Biochemist: The target is the THUMP domain of a probable tRNA sulfurtransferase from Sulfurisphaera tokodaii, and the binder is a nanobody.

Target: KGDFSKLSKVFGIASFSPADVISFSKLQDIVDFVKNKYAEKVKGKKFAIRVRRVGKHNFTSLDAAKVIGSSLYPYSSGVDLENPEIEIHVDIRQDYAYVYDKV

Starting binder: EVQLVESGGGLVKPGGSLRLSCAASGRPISTYVMAWFRQAPGKEREFVSAILKSGTTLYADSVKGRFTISRDNAKNSLYLQMNSLRAEDTAVYYCAAFEGPYSITSAGSVDYWGQGTLVTVSS

Modelled complex:
């Protein structure tokens, strides 16, 4: 396929935040952290939550995405899973999680 | 409230080893997520390692495989065993404790700091 590297340098090159690592004992700990970190950042913007989960929990990745998304939705312009203005990633391990974003 | 005092720093040659200790008083360290941070001259404090209440350990990529964090709840002490030391490990090392569920790799989330102990890795 052709070289897309030069075209990606103009505008819209996604940027990644450094990951925060949080400890948790329940899903609500993650929800509270993500809400505190992102409530202001999602104002006036469409967002998406991407969850990856490894470990044994009493919730699924979908459960986490729904609950986290619901906590941020009131601050935002809505969810856009295909073209979000901010993409929030939550990578959940057994008792700690990585949280970062892509704009 | 907890008070943290580090010890064990010193001068060591590359490839050498040191063991840092952090003695805690006031409250049991078992009630905190405990961590080591370090600050090299002219740089900001950076995460080195953490041990969660569960005993799960985490390491910065730069030290994984060389450093080992541990704790002894009976002695109320945190340790960092540093092996295969390199010049870039030269820094003041700080013991840290977290009360909340905030980011444990961010220095800004630390609730209690020790005074620090200097580690110099030099020929």
């Amino acid at each position: 396929k052709g070289d897309f590297s030069k075209l990606s340098k103009v505008f819209g090159i996604a940027s990644f935040s450094p990951a925060d690592v949080i400890s948790f004992s329940k899903l609500q700990d993650i929800v509270d952290f993500v809400k505190n970190k992102y409530a202001e950042k999602v104002k006036g913007k469409k967002f998406a939550i991407r969850v990856r989960r490894v470990g044994k929990h009493n919730f699924t990745s979908l459960d986490a995405a729904k609950v986290i998304g619901s906590s941020l939705y009131p601050y935002s312009s809505g969810v856009d899973l295909e073209n979000p203005e901010i993409e929030i990633h939550v990578d959940i391990r057994q008792d700690y999680a990585y949280v970062y974003d892509k704009v | 409230e907890v008070q943290l005092v580090e010890s064990g720093g010193g001068l060591v040659k590359p490839g050498g080893s040191l063991r840092l200790s952090c003695a805690a008083s006031g409250r049991p360290i078992s009630t905190y997520v405990m961590a080591w941070f370090r600050q090299a001259p002219g740089k900001e404090r950076e995460f080195v390692s953490a041990i969660l209440k569960s005993g799960t350990t985490l390491y910065a990529d730069s030290v994984k495989g060389r450093f080992t964090i541990s704790r002894d709840n009976a002695k109320n002490s945190l340790y960092l065993q540093m092996n295969s030391l390199r010049a870039e490990d030269t820094a003041v090392y700080y013991c840290a404790a977290f009360e909340g569920p905030y980011s444990i790799t961010s220095a800004g989330s630390v609730d209690y700091w020790g005074q620090g102990t200097l580690v110099t890795v030099s020929s």

Where do they meet?

Structural biologist: At the target strand bearing Asp20 and Val21, with Phe33, Asp95 and Tyr96 nearby. The binder's CDR3 lies along the strand, while CDR2 covers Asp95 and Tyr96. Numbering is sequential along each chain, without an antibody scheme. All structures and outcomes here are computed, not measured.

Biochemist: Binder Ile104 rests against target Val21, and their backbones share a hydrogen bond. If I introduce I104F, does binding go down?

Structural biologist: No, predicted binding holds about steady. Phe104 keeps both contacts and also reaches target Ile22, Ser23 and Tyr96, to no evident benefit. The start remains the incumbent, our best design so far.

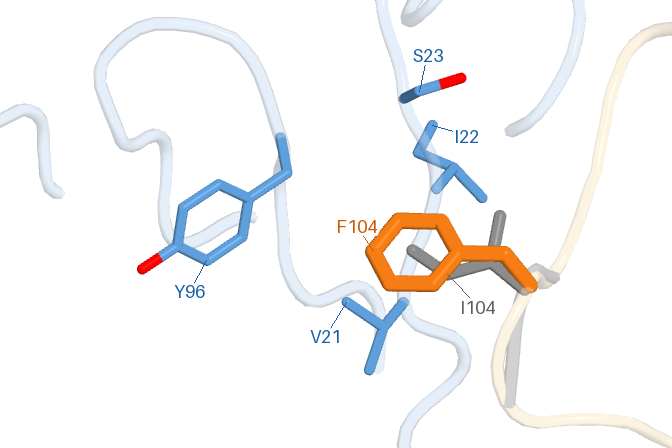
I104F, with the old side chain gray, the new one orange, and target Val21, Ile22, Ser23 and Tyr96 blue. Throughout, dashed lines are the polar contacts of just the one model drawn; the description keeps to bonds found in a majority of the models.

Biochemist: Binder Tyr102 grazes target Val21, Ile22 and Phe33; Ser103 touches Phe33 and hydrogen-bonds to Asp20 and the Val21 backbone. Does Y102R with S103N give the target a stronger partner?

Structural biologist: Yes, a stronger predicted partner, and the new incumbent. The pose shifts, the Arg102 backbone hydrogen-bonds with target Ser23, Asn103 adds contact with Ile22, and binder Thr105 bonds to the Val21 backbone. Better pairing along the strand may explain it, though neither mutation can take sole credit.

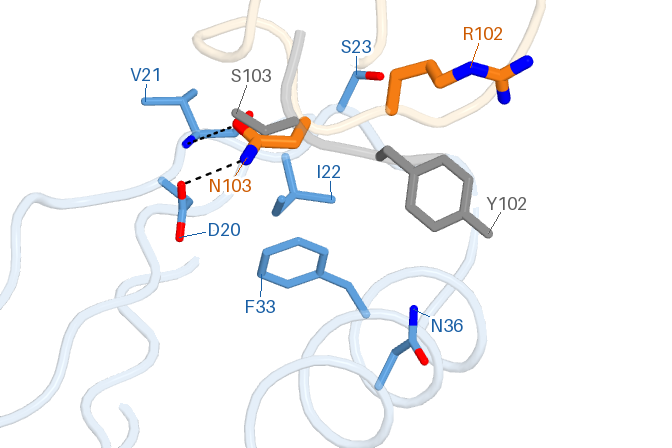
Y102R and S103N beside target Asp20, Val21, Ile22, Ser23 and Phe33.

Biochemist: Binder Ser54 hydrogen-bonds to target Asp95, as Asn103 does to Asp20. Do S54I and N103D push affinity up or down?

Structural biologist: Down, in the model. Both residues still touch their partners but lose those bonds, and Asp103 puts a negative charge beside Asp20. That probably outweighs a bond gained between binder Thr56 and Asp95.

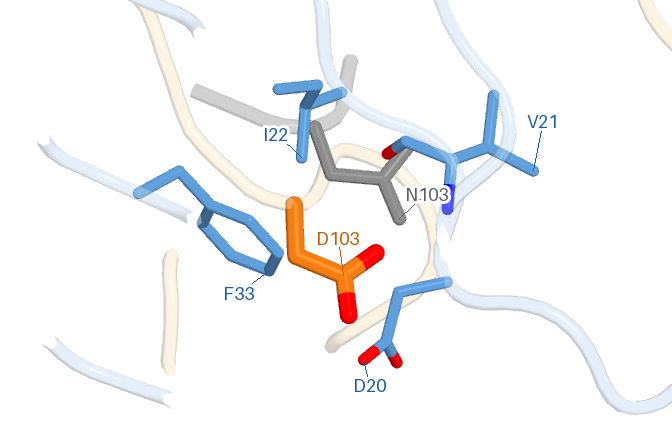
N103D with target Asp20, Val21, Ile22 and Phe33.

Biochemist: Binder Leu58 leans on target Tyr96, and Arg102 pairs with Ser23. Explain what L58V with R102V does to binding.

Structural biologist: It impairs predicted binding. The same contacts persist, so they don't explain the loss.

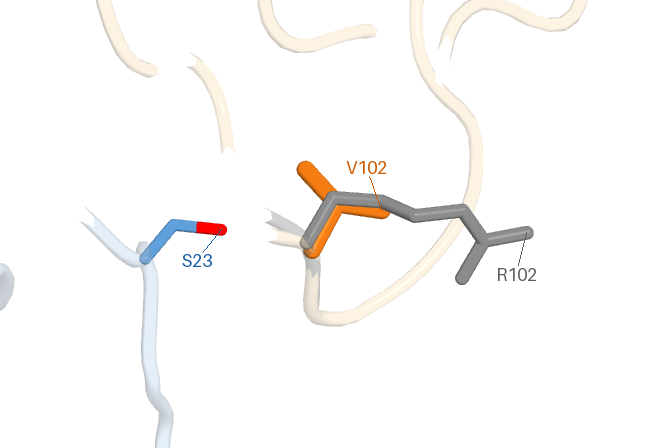
R102V next to target Ser23.

Biochemist: Binder Leu52 covers target Asp95 and Tyr96, while Pro101 meets Asp29. If I introduce L52K and P101N, does binding go down?

Structural biologist: Yes, it is predicted to drop sharply, and no reliable pose emerges. Replacing two nonpolar contacts with flexible polar side chains may loosen both loops.

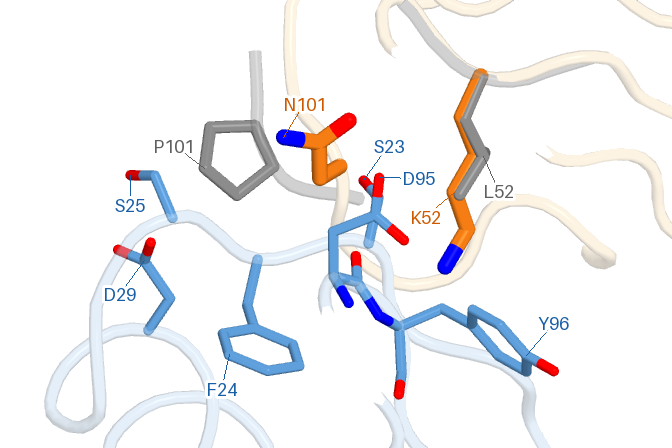
L52K and P101N overlaid on the earlier pose, with target Asp29, Asp95 and Tyr96.

Biochemist: Binder Thr105 touches target Val21 and bonds to its backbone. Does T105F make a stronger partner than the incumbent?

Structural biologist: No, a weaker one by prediction. The binder cannot be placed with confidence, so I can only suggest that a rigid ring fits poorly here.

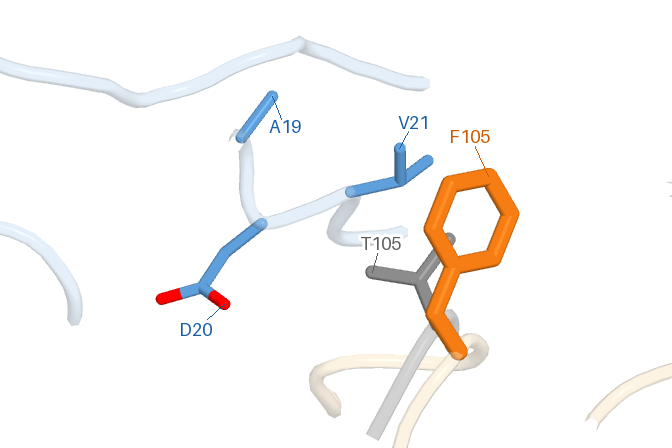
T105F near target Ala19, Asp20 and Val21.

Biochemist: The next step is P101S with R102Y, where the binder contacts target Asp29 and Ser23. Does affinity go up or down?

Structural biologist: Down, as computed. Ser101 gains hydrogen bonds to Asp29 and the Ser23 backbone, but Tyr102 keeps only the backbone pairing with Ser23, and binder Thr105 loses its bond to Val21. The new bonds may not repay those losses and the loss of proline's rigidity.

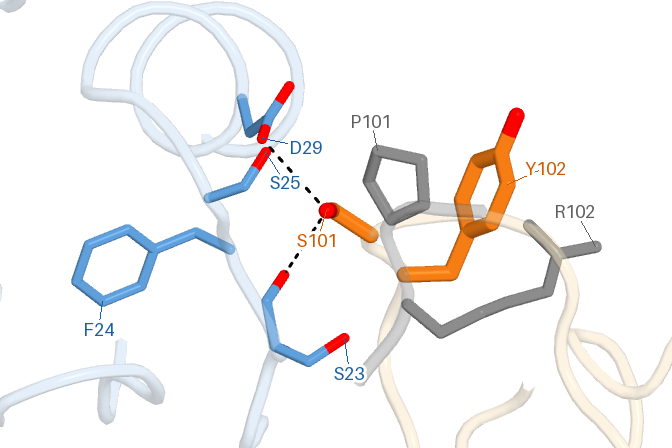
P101S and R102Y with target Ser23, Phe24, Ser25 and Asp29.

Biochemist: Binder Arg102 holds target Ser23 through its backbone. What does R102G do to binding?

Structural biologist: It enhances predicted binding, so Gly102 joins the incumbent. The Ser23 bonds survive without a side chain. Unchanged contacts leave the gain unexplained, though glycine may adopt the required backbone shape more easily.

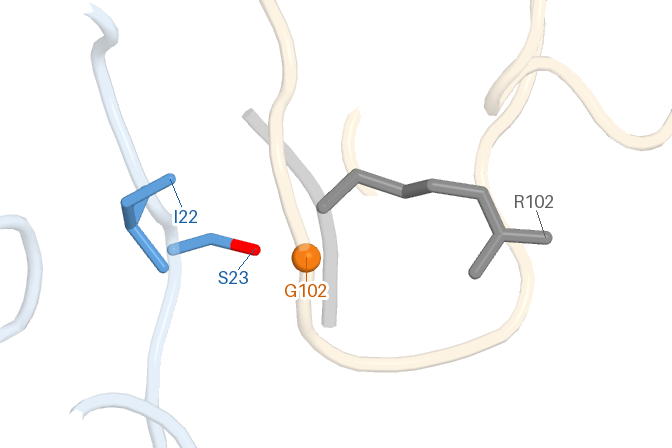
R102G beside target Ile22 and Ser23.

Biochemist: Binder Thr56 lies against target Tyr96, and Thr105 bonds to Val21. With T56M and T105Y, does binding fall?

Structural biologist: Yes, steeply in the prediction, leaving no trustworthy pose. This again suggests that rings suit position 105 poorly, but Met56 could contribute.

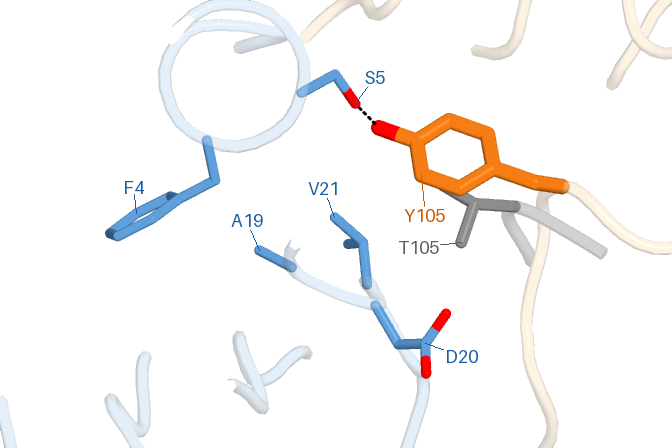
T105Y with target Phe4, Ser5, Ala19, Asp20 and Val21.

Biochemist: Binder Tyr59 has no consistent target contact, whereas Ile104 sits on target Val21. Do Y59L and I104N make a stronger partner?

Structural biologist: No, a far weaker one is predicted, with its placement uncertain. Asparagine is probably a poor match for nonpolar Val21, and Leu59 might disturb the nanobody itself.

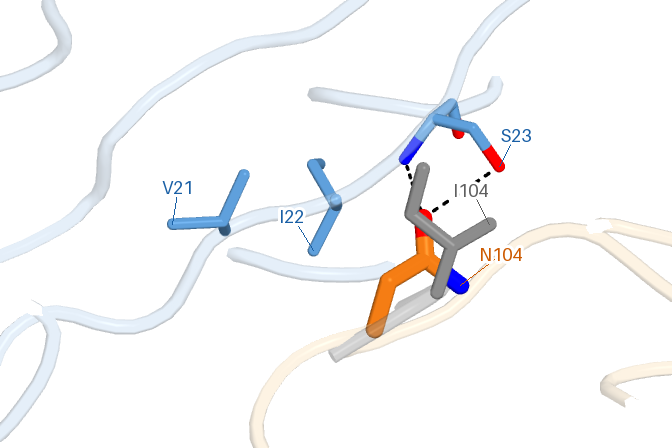
I104N near target Val21, Ile22 and Ser23.

Biochemist: Binder Pro101 touches target Asp29; Asn103 bonds to Asp20 and contacts Ile22 and Phe33. Which way do P101R and N103F push affinity?

Structural biologist: Far down, by prediction, and without a dependable pose. Losing both proline's constraint and the Asp20 bond is a plausible cause.

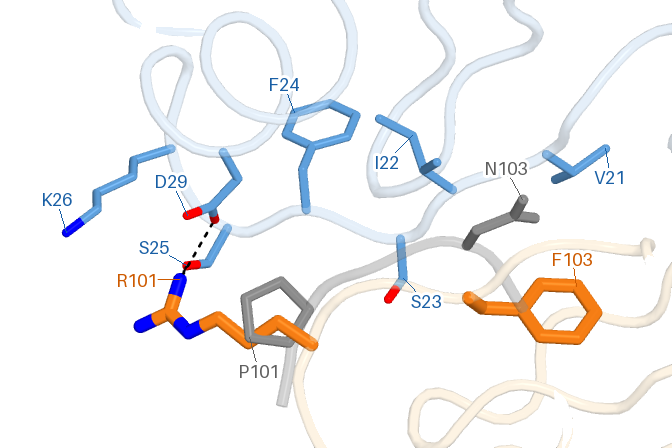
P101R and N103F with target Val21, Ile22, Ser23 and Asp29.

Biochemist: Binder Asn103 and Ile104 hold target Asp20 and Val21. Explain what N103W with I104F does.

Structural biologist: It greatly impairs modelled binding. Trp103 still bonds to Asp20 and Phe104 reaches more of the target, but the pose moves and binder Thr105 loses its Val21 bond. Since I104F alone was neutral in the starting design, tryptophan's bulk is the likelier cause.

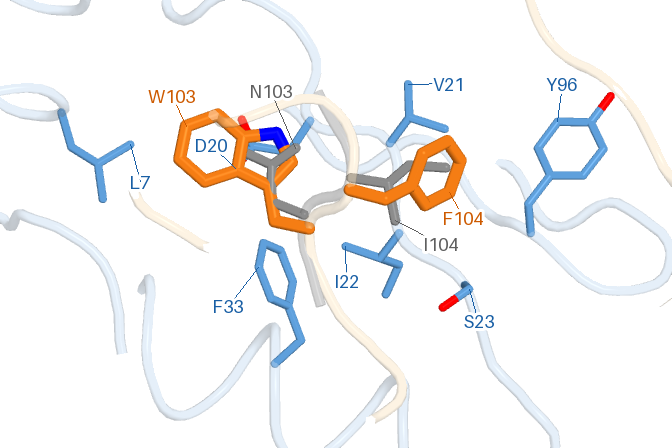
N103W and I104F, with the old binder overlaid on the new pose, near target Asp20, Val21, Phe33 and Tyr96.

Biochemist: If those same partners of Asp20 and Val21 instead receive N103L and I104F, does binding go down?

Structural biologist: No, it holds roughly steady in the model, and the incumbent stays. In a shifted pose, Leu103 touches target Asp20 and Ile22, while Phe104 spans Val21 to Ser23. Binder positions 103 to 105 lose their hydrogen bonds, so nonpolar contact may be compensating.

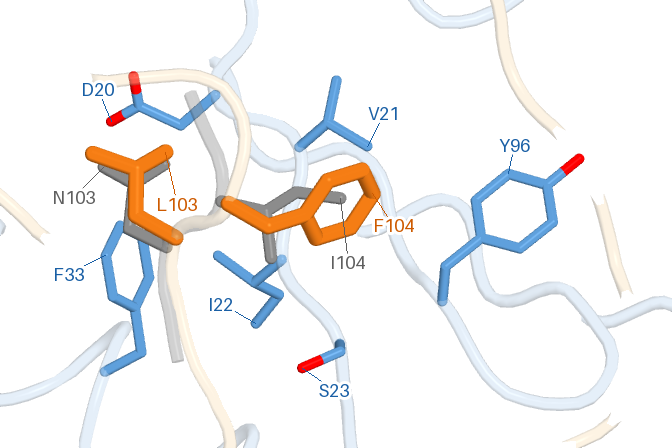
N103L and I104F with target Asp20, Val21, Ile22 and Ser23.

Biochemist: Binder Pro101 meets target Asp29, and Gly102 pairs with Ser23. Do P101Y and G102L give a stronger partner?

Structural biologist: No, a much weaker one, as computed. Tyr101 still reaches Asp29, but the binder shifts and Leu102 only brushes the target. Losing the Ser23 bonds, along with binder Thr105's bond to Val21, probably loosens CDR3.

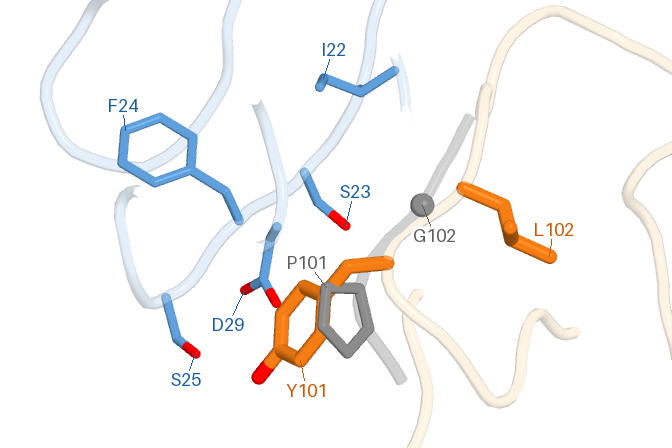
P101Y and G102L beside target Ile22, Ser23 and Asp29.

Biochemist: Does G102P alone, at that same Ser23 contact, move affinity up or down?

Structural biologist: Down a long way, the model says. Pro102 keeps the backbone pairing but loses the other bond to Ser23. Proline has no backbone NH to donate and restricts the loop's shape, and either could matter.

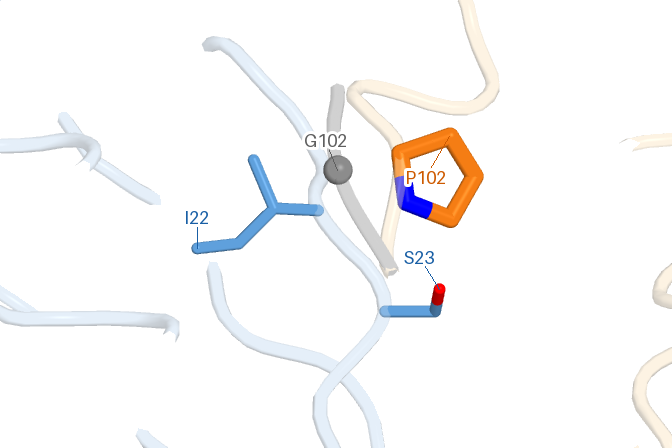
G102P with target Ile22 and Ser23.

Biochemist: Binder Leu58 contacts target Tyr96, and Asn103 bonds to Asp20. What do L58V and N103F do to binding?

Structural biologist: They impair it in the prediction. The pose shifts, and Val58 leaves Tyr96 and merely skims target Val21. Phe103 lies against Asp20, Ile22, Phe33 and Lys37 but offers no hydrogen bond. Either loss could be responsible.

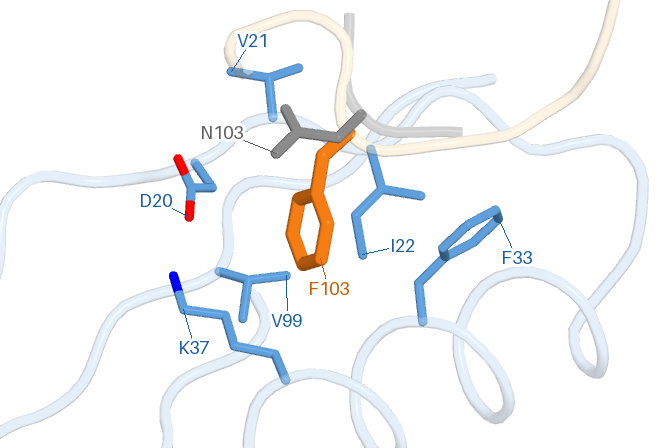
N103F among target Asp20, Ile22, Phe33 and Lys37.

Biochemist: Binder Thr56 touches target Tyr96, and Thr105 bonds to the Val21 backbone. If I introduce T56D and T105R, does binding go down?

Structural biologist: No, predicted binding goes up, and both mutations enter the incumbent. Asp56 stays on Tyr96, although close to the like charge of target Asp95, and Arg105 touches Val21 without the bond. As the pose shifts, binder Ser54 gains a backbone bond to Asp95, while Asn103 keeps only its Asp20 bond. These mixed changes don't readily explain the gain. Arginine might suit the acidic surroundings of Asp20, but this step doesn't isolate it.

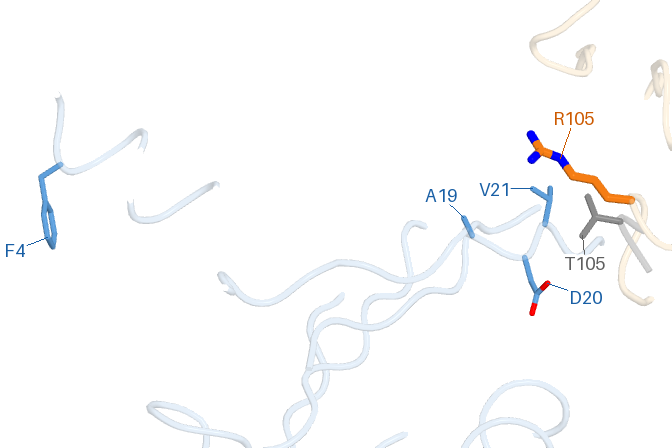
T105R near target Phe4, Ala19, Asp20 and Val21.

Biochemist: Binder Asn103 bonds to target Asp20, and Ile104 still pairs with Val21. Do N103H and I104N make a stronger partner?

Structural biologist: No, a far weaker predicted partner, with no convincing pose. Both steps containing Asn104 fare badly, which suggests polarity is unwelcome there, though each includes another mutation.

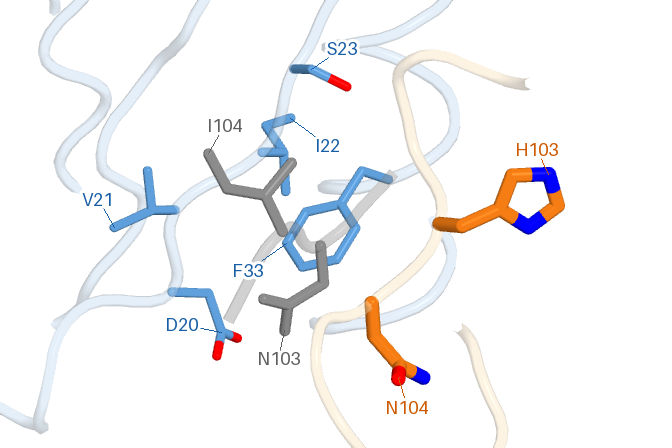
N103H and I104N overlaid on the earlier pose, with target Asp20, Val21, Ile22 and Phe33.

Biochemist: Does I104T alone, at the binder's contact with Val21, push affinity up or down?

Structural biologist: Sharply down, as modelled. Thr104 keeps the backbone pairing and adds a hydrogen bond, but no longer nestles against Val21. The pose shifts, parting binder Leu52 from target Asp95 and Leu58 from Tyr96. A larger hydrophobic side chain here seems to help seat CDR2 as well.

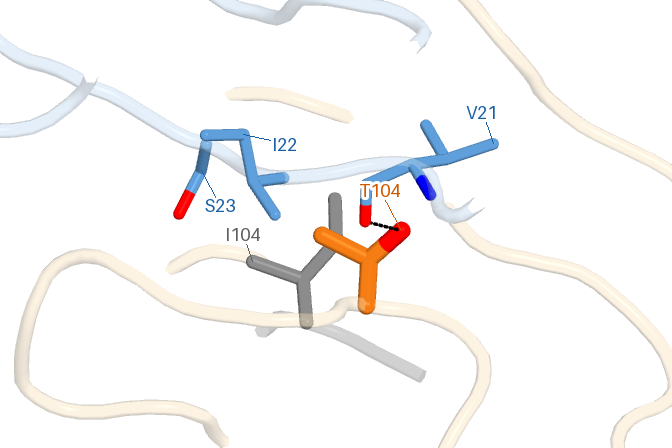
I104T beside target Val21, Ile22 and Ser23.

Biochemist: Which design comes out best overall?

Structural biologist: The incumbent carrying T56D, Y102G, S103N and T105R relative to the start. It is predicted to bind far better than the starting binder, with moderate confidence in its interface.

Final binder: EVQLVESGGGLVKPGGSLRLSCAASGRPISTYVMAWFRQAPGKEREFVSAILKSGDTLYADSVKGRFTISRDNAKNSLYLQMNSLRAEDTAVYYCAAFEGPGNIRSAGSVDYWGQGTLVTVSS

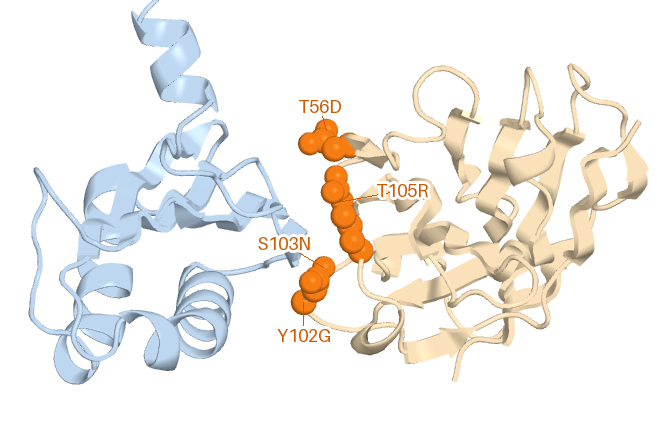
The final complex, with the target pale blue, the binder pale orange, and side chains that differ from the start as orange spheres.

Biochemist: So what does this target want from a binder?

Structural biologist: The predictions favor a CDR3 whose backbone pairs with target Val21 and Ser23. That goes best with glycine at binder position 102 and a sizeable hydrophobic residue at 104, either isoleucine or, about equally, phenylalanine. Asn103 supplies a hydrogen bond to Asp20, though leucine is tolerated alongside Phe104. Pro101 against target Asp29 looks worth keeping, as do Leu52, Ser54 and Leu58 over Asp95 and Tyr96, although these were only changed in double mutants. Asp56 and Arg105 are favored as a pair.

The predictions argue against proline at 102, small polar residues at 104 and aromatic rings at 105. On the less direct evidence of paired mutations, they also disfavor an acidic or aromatic side chain at 103.